Designing a minibinder against an Alteromonas GGDEF domain

The chemical problem at this site is to cover exposed nonpolar side chains while accommodating the charges beside them. The target, a GGDEF domain-containing protein from Alteromonas, presents a helix rich in acidic and basic residues next to a strand and an aromatic tail. All structures and binding outcomes here are computational estimates, and none has been measured.

Target sequence: MKKALKSDSTSCVALLDVDNFKKINDRYGHLVGDEVLTTLTRTIQKRIRKSDKLCRYGGEEFLIYFSDTDQQSAKRILDELNASLPRRKLWSGTDQKFSVSFSSGLLDVNGETNLDTIIKACDDLLYKAKREGRARVAAFSF

Starting binder: MERELYRVRGEFIAAMADGGNKRKAREAFEKIRRLYERYPDDPRVRKLYENSKEQNEFVQRRN

Structure prediction before any mutation:
């Protein structure tokens, strides 16, 4: 974070939330929900660079710091991640196939140093992404 | 112009961080709009204006 603020390049923060995670747990149980979270973690880790950071932010939320990555590129990565999640996968302990997606709030952090403020703003953007149909990125930048 | 750009961006970010505060978002957006009127050809100012307009409309419609 601090390093990105001294650069001419832009860095981004994204807050991700698994779509309908409570419904997944309610219908299929917490072991299936845990498998979904593990699958998402591995999928993200494979796609992001060594210089990027991934953090589990809550029960179903993930925080990604995209080092030296502009908003357009970060959005493209997030869209690719959503597209790469297994479609109609038969998850362990289920008798049905279903698809998993996530929604994201994405913020350029150039000029902002307070992490709590950044995360809270991303949460507001994430809320918009969910209201506009889920499985998408709501972004704010200059 | 650059100092003002960062200041008004920060004010809008603060409104989002305050649960999408309607008054703060509206006030910050008005400052961004006035900056855009003065520097309509600056790519960063134009992008901030367009993004904040869209987000402000969402915030104001929220019940």
């Amino acid at each position: 974070m601090k390093k990105a603020l001294k650069s001419d390049s832009t860095s981004c923060v994204a807050l991700l939330d698994v779509d309908n995670f409570k419904k997944i747990n309610d219908r299929y149980g917490h072991l299936v929900g845990d498998e979904v979270l593990t699958t998402l973690t591995r999928t993200i880790q494979k796609r992001i660079r060594k210089s990027d950071k991934l953090c589990r932010y809550g029960g179903e939320e993930f925080l990604i710091y995209f080092s030296d990555t502009d908003q357009q590129s970060a959005k493209r990565i997030l869209d690719e991640l959503n597209a790469s999640l297994p479609r109609r996968k038969l998850w362990s302990g289920t008798d049905q196939k279903f698809s998993v997606s996530f929604s994201s709030g994405l913020l350029d952090v150039n000029g902002e140093t307070n992490l709590d403020t950044i995360i809270k703003a991303c949460d507001d953007l994430l809320y918009k992404a969910k209201r506009e149909g889920r499985a998408r990125v709501a972004a704010f930048s200059f | 112009m650059e100092r003002e750009l960062y200041r008004v961006r920060g004010e809008f970010i603060a409104a989002m961080a305050d649960g999408g505060n309607k008054r703060k978002a509206r006030e910050a957006f008005e400052k961004i709009r006035r900056l855009y009127e003065r520097y309509p050809d600056d790519p960063r100012v134009r992008k901030l204006y367009e993004n904040s307009k869209e987000q402000n409309e969402f915030v104001q419609r929220r019940n």

The binder has 63 residues, so every higher number belongs to the target. Its first and third helices surround target Phe140 and Phe142. Binder Met16 and Ala17 rest on the target helix, while Glu54, Gln55, Phe58 and Arg62 meet its stretch from Asp124 to Arg131. Each variant is made from the working design, the best so far, which changes only when a variant improves on it.

Benchmarked against the starting design, Met16Ser + Gln55Gly ranks far lower for predicted binding. Met16 covers target Ala121, Asp124, Leu125 and Phe140, and Gln55 hydrogen-bonds to Asp124. The variant has no reliable modelled placement. Both substitutions remove bulk, and glycine may also loosen the helix, but their effects cannot be separated.

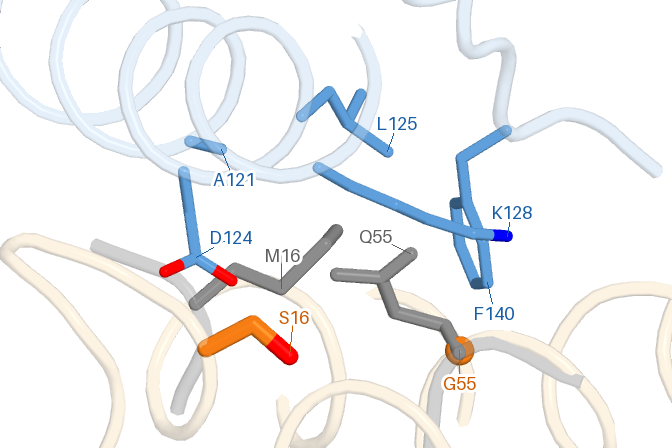
Met16Ser + Gln55Gly overlaid on the earlier pose near target Asp124, Leu125 and Phe140, with old side chains gray, new ones orange and target residues blue. Here and below, any dashes link polar atoms that lie close in one sampled model; the description keeps to bonds found in a majority of the models.

Under Phe58Tyr + Arg62Lys, interaction with the target is predicted to be strongly disfavoured. Phe58 lies against target Tyr127, Lys128 and Arg131, while Arg62 touches Tyr127 and forms a salt bridge with Asp124. The new arrangement is uncertain. The added hydroxyl may fit poorly, or lysine may be a poor substitute for arginine's broad, flat charged group.

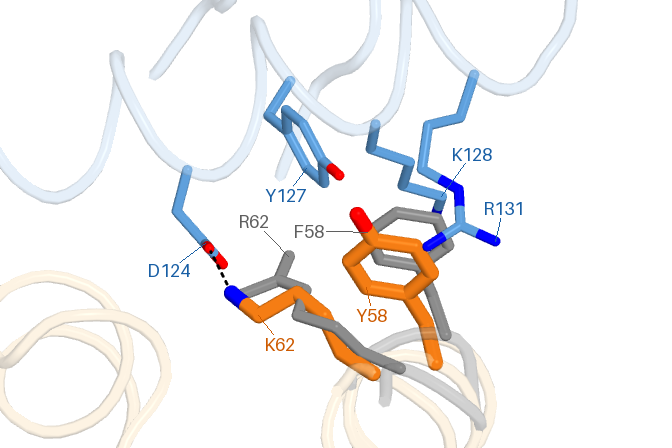
Phe58Tyr + Arg62Lys beside target Asp124, Tyr127, Lys128 and Arg131.

If the binder undergoes Leu48Met, its complex is expected to form less readily. Leu48 touches both target Phe140 and Phe142, and the methionine variant cannot be positioned with confidence. Since both side chains are nonpolar, leucine's compact, branched shape is probably what matters.

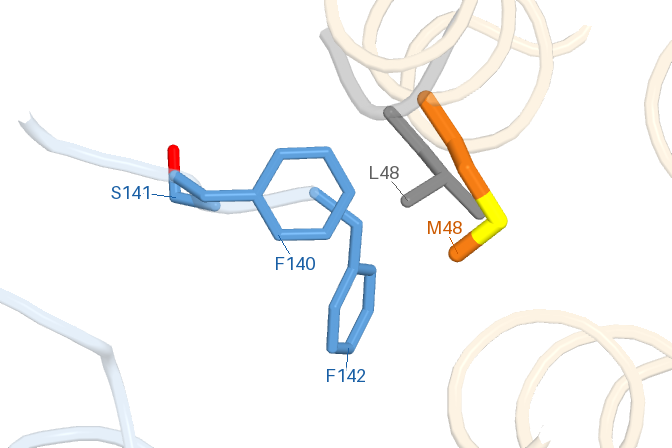
Leu48Met beside target Phe140, Ser141 and Phe142.

Carrying Arg9Lys + Ser52Lys, the binder is greatly impaired in predicted binding. Arg9 hydrogen-bonds to the backbone of target Asp108 and touches Phe142, and Ser52 sits against Phe140. No dependable complex emerges. A long, charged lysine could crowd the space serine occupies, although the change at position 9 may contribute too.

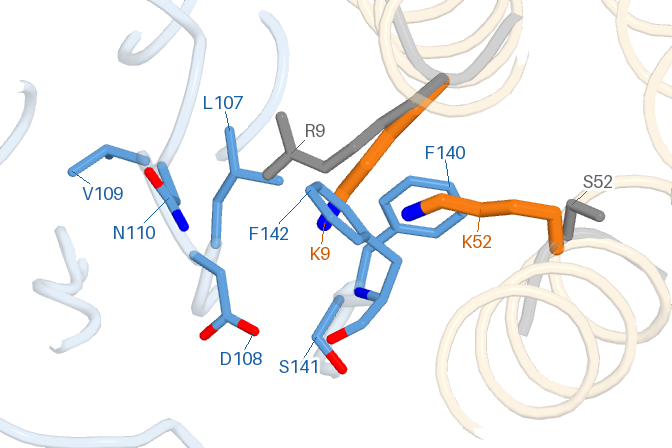
Arg9Lys + Ser52Lys overlaid on the earlier pose near target Asp108, Phe140 and Phe142.

For Phe58Leu, the computed verdict is a much poorer binder. The ring that meets target Tyr127, Lys128 and Arg131 is gone, and the docking becomes uncertain. This single substitution suggests that nonpolar character is insufficient here: a flat aromatic face can lie along lysine and arginine side chains in a way leucine cannot.

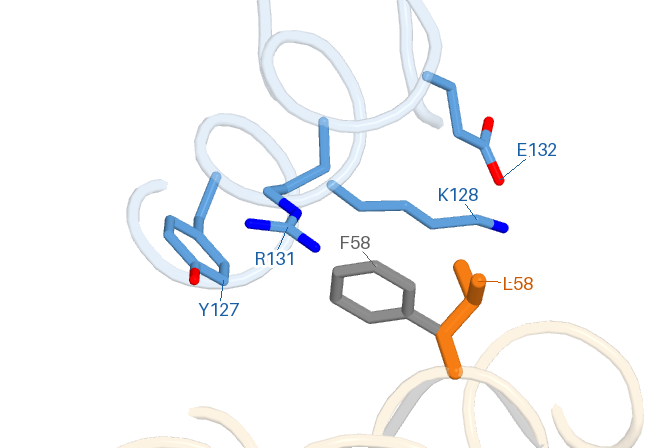
Phe58Leu overlaid on the earlier pose near target Tyr127, Lys128 and Arg131.

What Phe12Arg + Glu54Gln produces is far weaker predicted binding. Phe12 contacts target Phe140, and Glu54 forms a salt bridge with Lys128. The variant's own contacts are unresolved. It brings charge to a nonpolar patch and removes charge from an ion pair, and either could be costly.

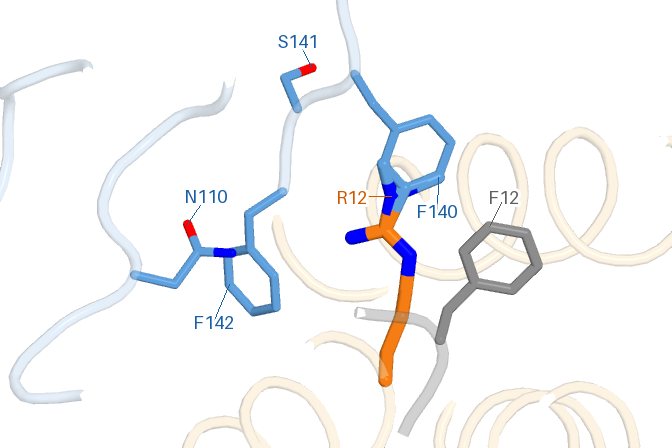
Phe12Arg beside target Phe140, Ser141 and Phe142.

Benchmarked against the working design, Tyr6Met ranks about equally for predicted binding. Methionine keeps tyrosine's contact with target Phe142 and loses the one with Asn110, while binder Arg9 gains a salt bridge with Glu112. This position apparently does not require a ring. With no improvement, Tyr6 stays.

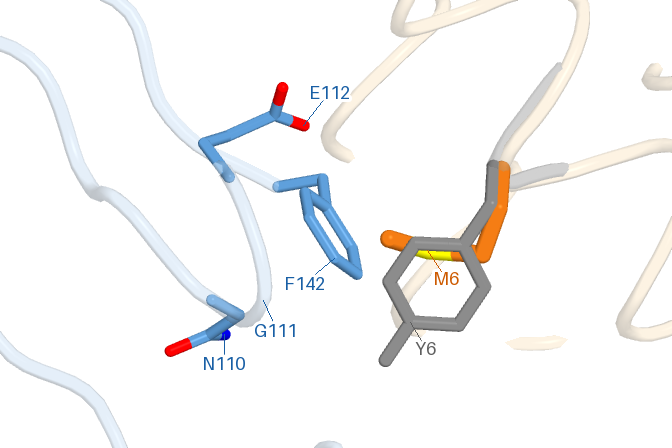
Tyr6Met beside target Asn110, Glu112 and Phe142.

Under Arg9Tyr, interaction with the target is predicted to be favoured. Arginine's hydrogen bond to the Asp108 backbone gives way to one from tyrosine to the Phe140 backbone, and the ring lies along target Phe140, Ser141 and Phe142. Binder Gln55 also trades its bond with Asp124 for contact with Phe140. Fuller coverage of the aromatic tail plausibly explains the gain, and this variant becomes the working design.

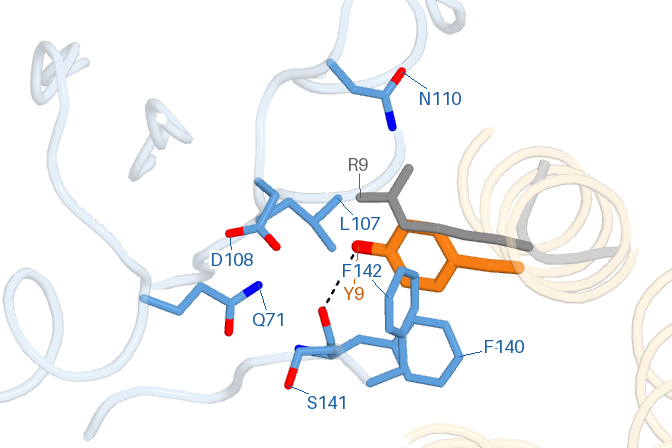
Arg9Tyr beside target Asp108, Phe140, Ser141 and Phe142.

If the binder undergoes Phe58Ile, its complex is expected to form much less readily. No trustworthy placement replaces the ring's contacts with target Tyr127, Lys128 and Arg131. Like leucine, isoleucine lacks a flat face, and its branching next to the backbone is also less suited to a helix.

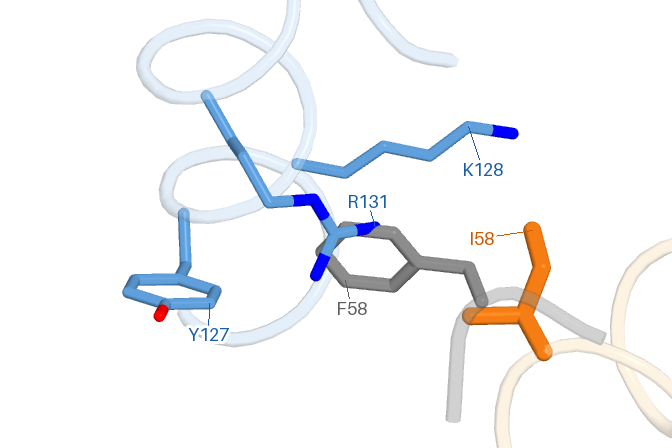
Phe58Ile beside target Tyr127, Lys128 and Arg131.

Carrying Glu54Asp, the binder is essentially unchanged in predicted binding. The shorter acid keeps the salt bridge with target Lys128 and remains near the like charge of Glu132. Side-chain length seems to matter little while that pairing survives. Glu54 is retained.

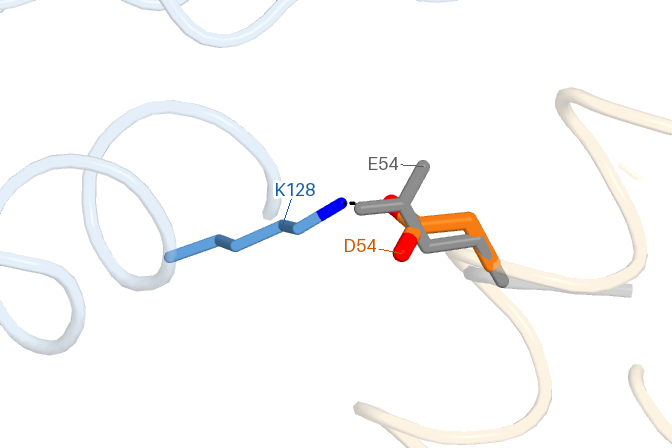
Glu54Asp beside target Lys128.

For Tyr6Arg + Tyr9Arg, the computed verdict is a much poorer binder. Arg6 makes no consistent target contact, whereas Tyr6 touches Phe142. Arg9 returns to the Asp108 backbone and still touches Phe142, but gives up tyrosine's contacts with Phe140 and Ser141. Binder Gln55 also leaves Phe140. Undoing the earlier gain probably explains part of the drop, and reduced coverage at position 6 may add to it.

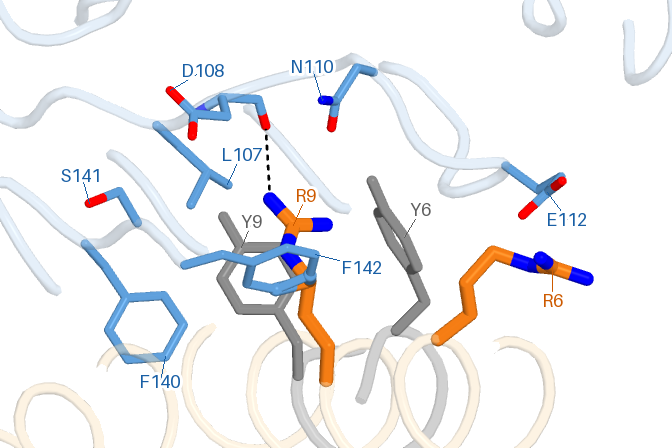
Tyr6Arg + Tyr9Arg near target Asp108, Phe140 and Phe142.

What Tyr9Gln + Ala17Val produces is far weaker predicted binding. Tyr9 spans the target's tail, and Ala17 fits against Thr117, Lys120 and Ala121. The variant cannot be placed reliably. Glutamine can hydrogen-bond but offers no ring, and valine may be too bulky so close to the target helix; neither effect is isolated.

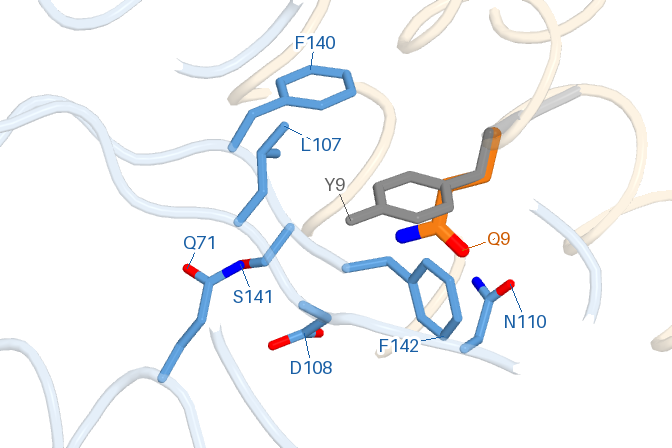
Tyr9Gln overlaid on the earlier pose near target Phe140, Ser141 and Phe142.

Benchmarked against the working design, Ile13His + Glu54Ala ranks far lower for predicted binding. Ile13 bridges target Leu107 and Phe140, and Glu54 pairs with Lys128. The resulting geometry is in doubt. A polar ring in a nonpolar niche, the missing acid, or both may be responsible.

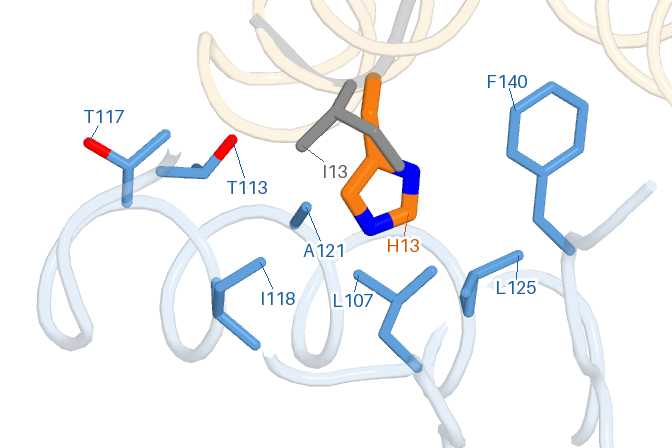
Ile13His overlaid on the earlier pose near target Leu107 and Phe140.

Under Arg44Glu, interaction with the target is predicted to be strongly disfavoured. Arg44 lies against target Phe142, and the glutamate variant yields no credible complex. Arginine's positive, planar group generally suits an aromatic face better than a carboxylate does. Phe142 also ends the chain as modelled, so its terminal negative charge might repel glutamate.

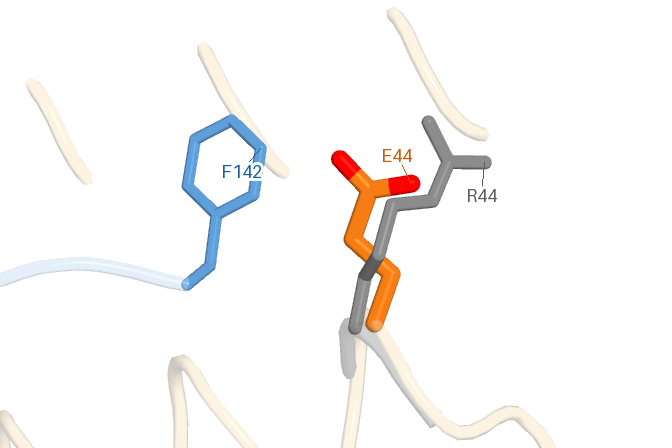
Arg44Glu overlaid on the earlier pose beside target Phe142.

If the binder undergoes Ser52Ala + Gln55Tyr, its complex is expected to form much more readily. Ala52 keeps serine's contact with target Phe140. Gln55, which in the working design hydrogen-bonds to Lys128 and touches Phe140, gives way to a tyrosine that rests against Leu125 and Lys128 and hydrogen-bonds to both the side chain and backbone of Asp124. Binder Met16 loses contact with Asp124. Tyrosine appears to satisfy nonpolar and polar neighbours together, while alanine favours a helix and removes a hydroxyl beside Phe140. The credit belongs to the pair, and both are carried forward.

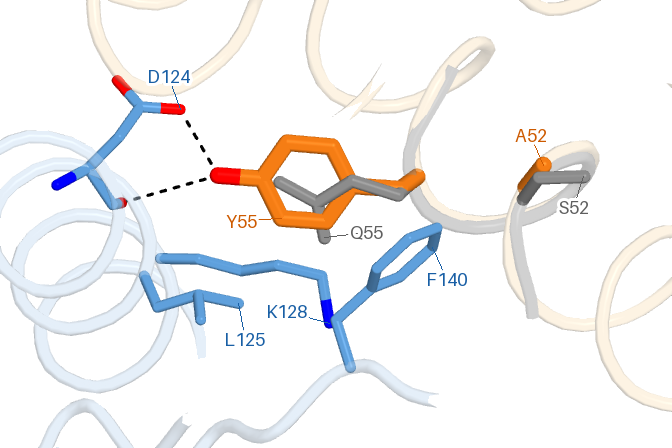
Ser52Ala + Gln55Tyr beside target Asp124, Leu125, Lys128 and Phe140.

Carrying Phe12Met, the binder is improved in predicted binding. Methionine touches target Phe140 just as phenylalanine does, and binder Tyr55 loses contact with Lys128. These contacts do not explain the gain, though a flexible nonpolar chain may settle more easily against the ring. Met12 joins the working design.

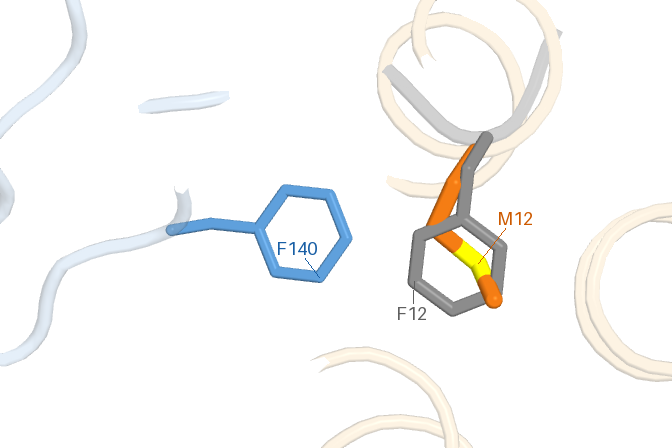
Phe12Met beside target Phe140.

For Leu5Ala + Met16Phe, the computed verdict is a much poorer binder. Ala5 still touches target Phe142, Phe16 keeps methionine's contacts with Ala121, Leu125 and Phe140, and binder Tyr9 regains a bond to the Phe140 backbone that had lapsed in the working design. The contacts therefore leave the drop unexplained. Thinner coverage from alanine or crowding by phenylalanine are both possible.

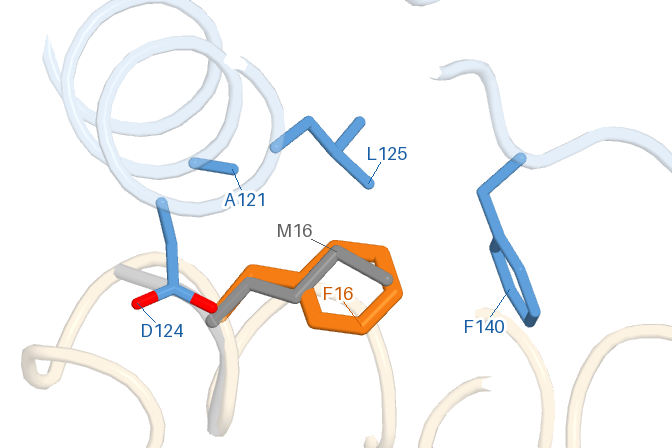
Met16Phe beside target Ala121, Asp124, Leu125 and Phe140.

The best design overall is Arg9Tyr + Phe12Met + Ser52Ala + Gln55Tyr. Its predicted binding is far better than that of the start, and its interface is modelled with confidence.

Final binder: MERELYRVYGEMIAAMADGGNKRKAREAFEKIRRLYERYPDDPRVRKLYENAKEYNEFVQRRN

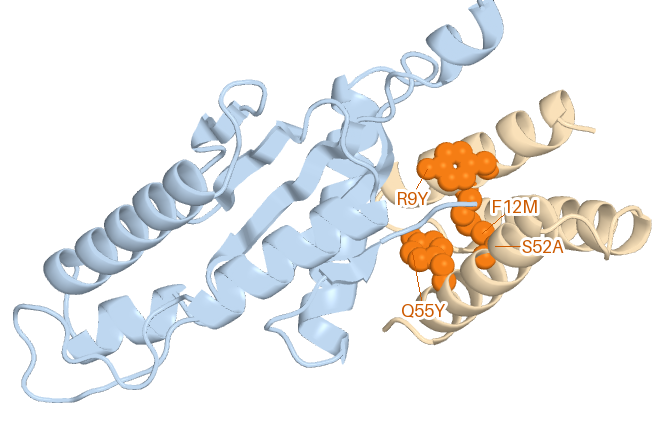
The final complex, with the target pale blue, the binder pale orange and side chains that differ from the start as orange spheres.

The predictions favour a close, largely nonpolar enclosure of target Phe140 and Phe142. On the binder, that means tyrosine at 9, methionine at 12, leucine at 48 and arginine at 44, with Leu5, Ile13, Met16 and small residues at 17 and 52 retained. Position 6 accepts tyrosine or methionine. Along the target helix, they favour Phe58 against Tyr127, Lys128 and Arg131, Tyr55 (tested only with Ala52) at Asp124 and Leu125, either acid at 54 opposite Lys128, and Arg62 paired with Asp124.

The clearest substitutions to avoid are leucine or isoleucine at 58, glutamate at 44 and methionine at 48. The predictions also discourage charged or polar replacements at 12 and 13, lysine at 52, resizing 16 or 17, and neutralising 54, although that evidence comes only from paired substitutions.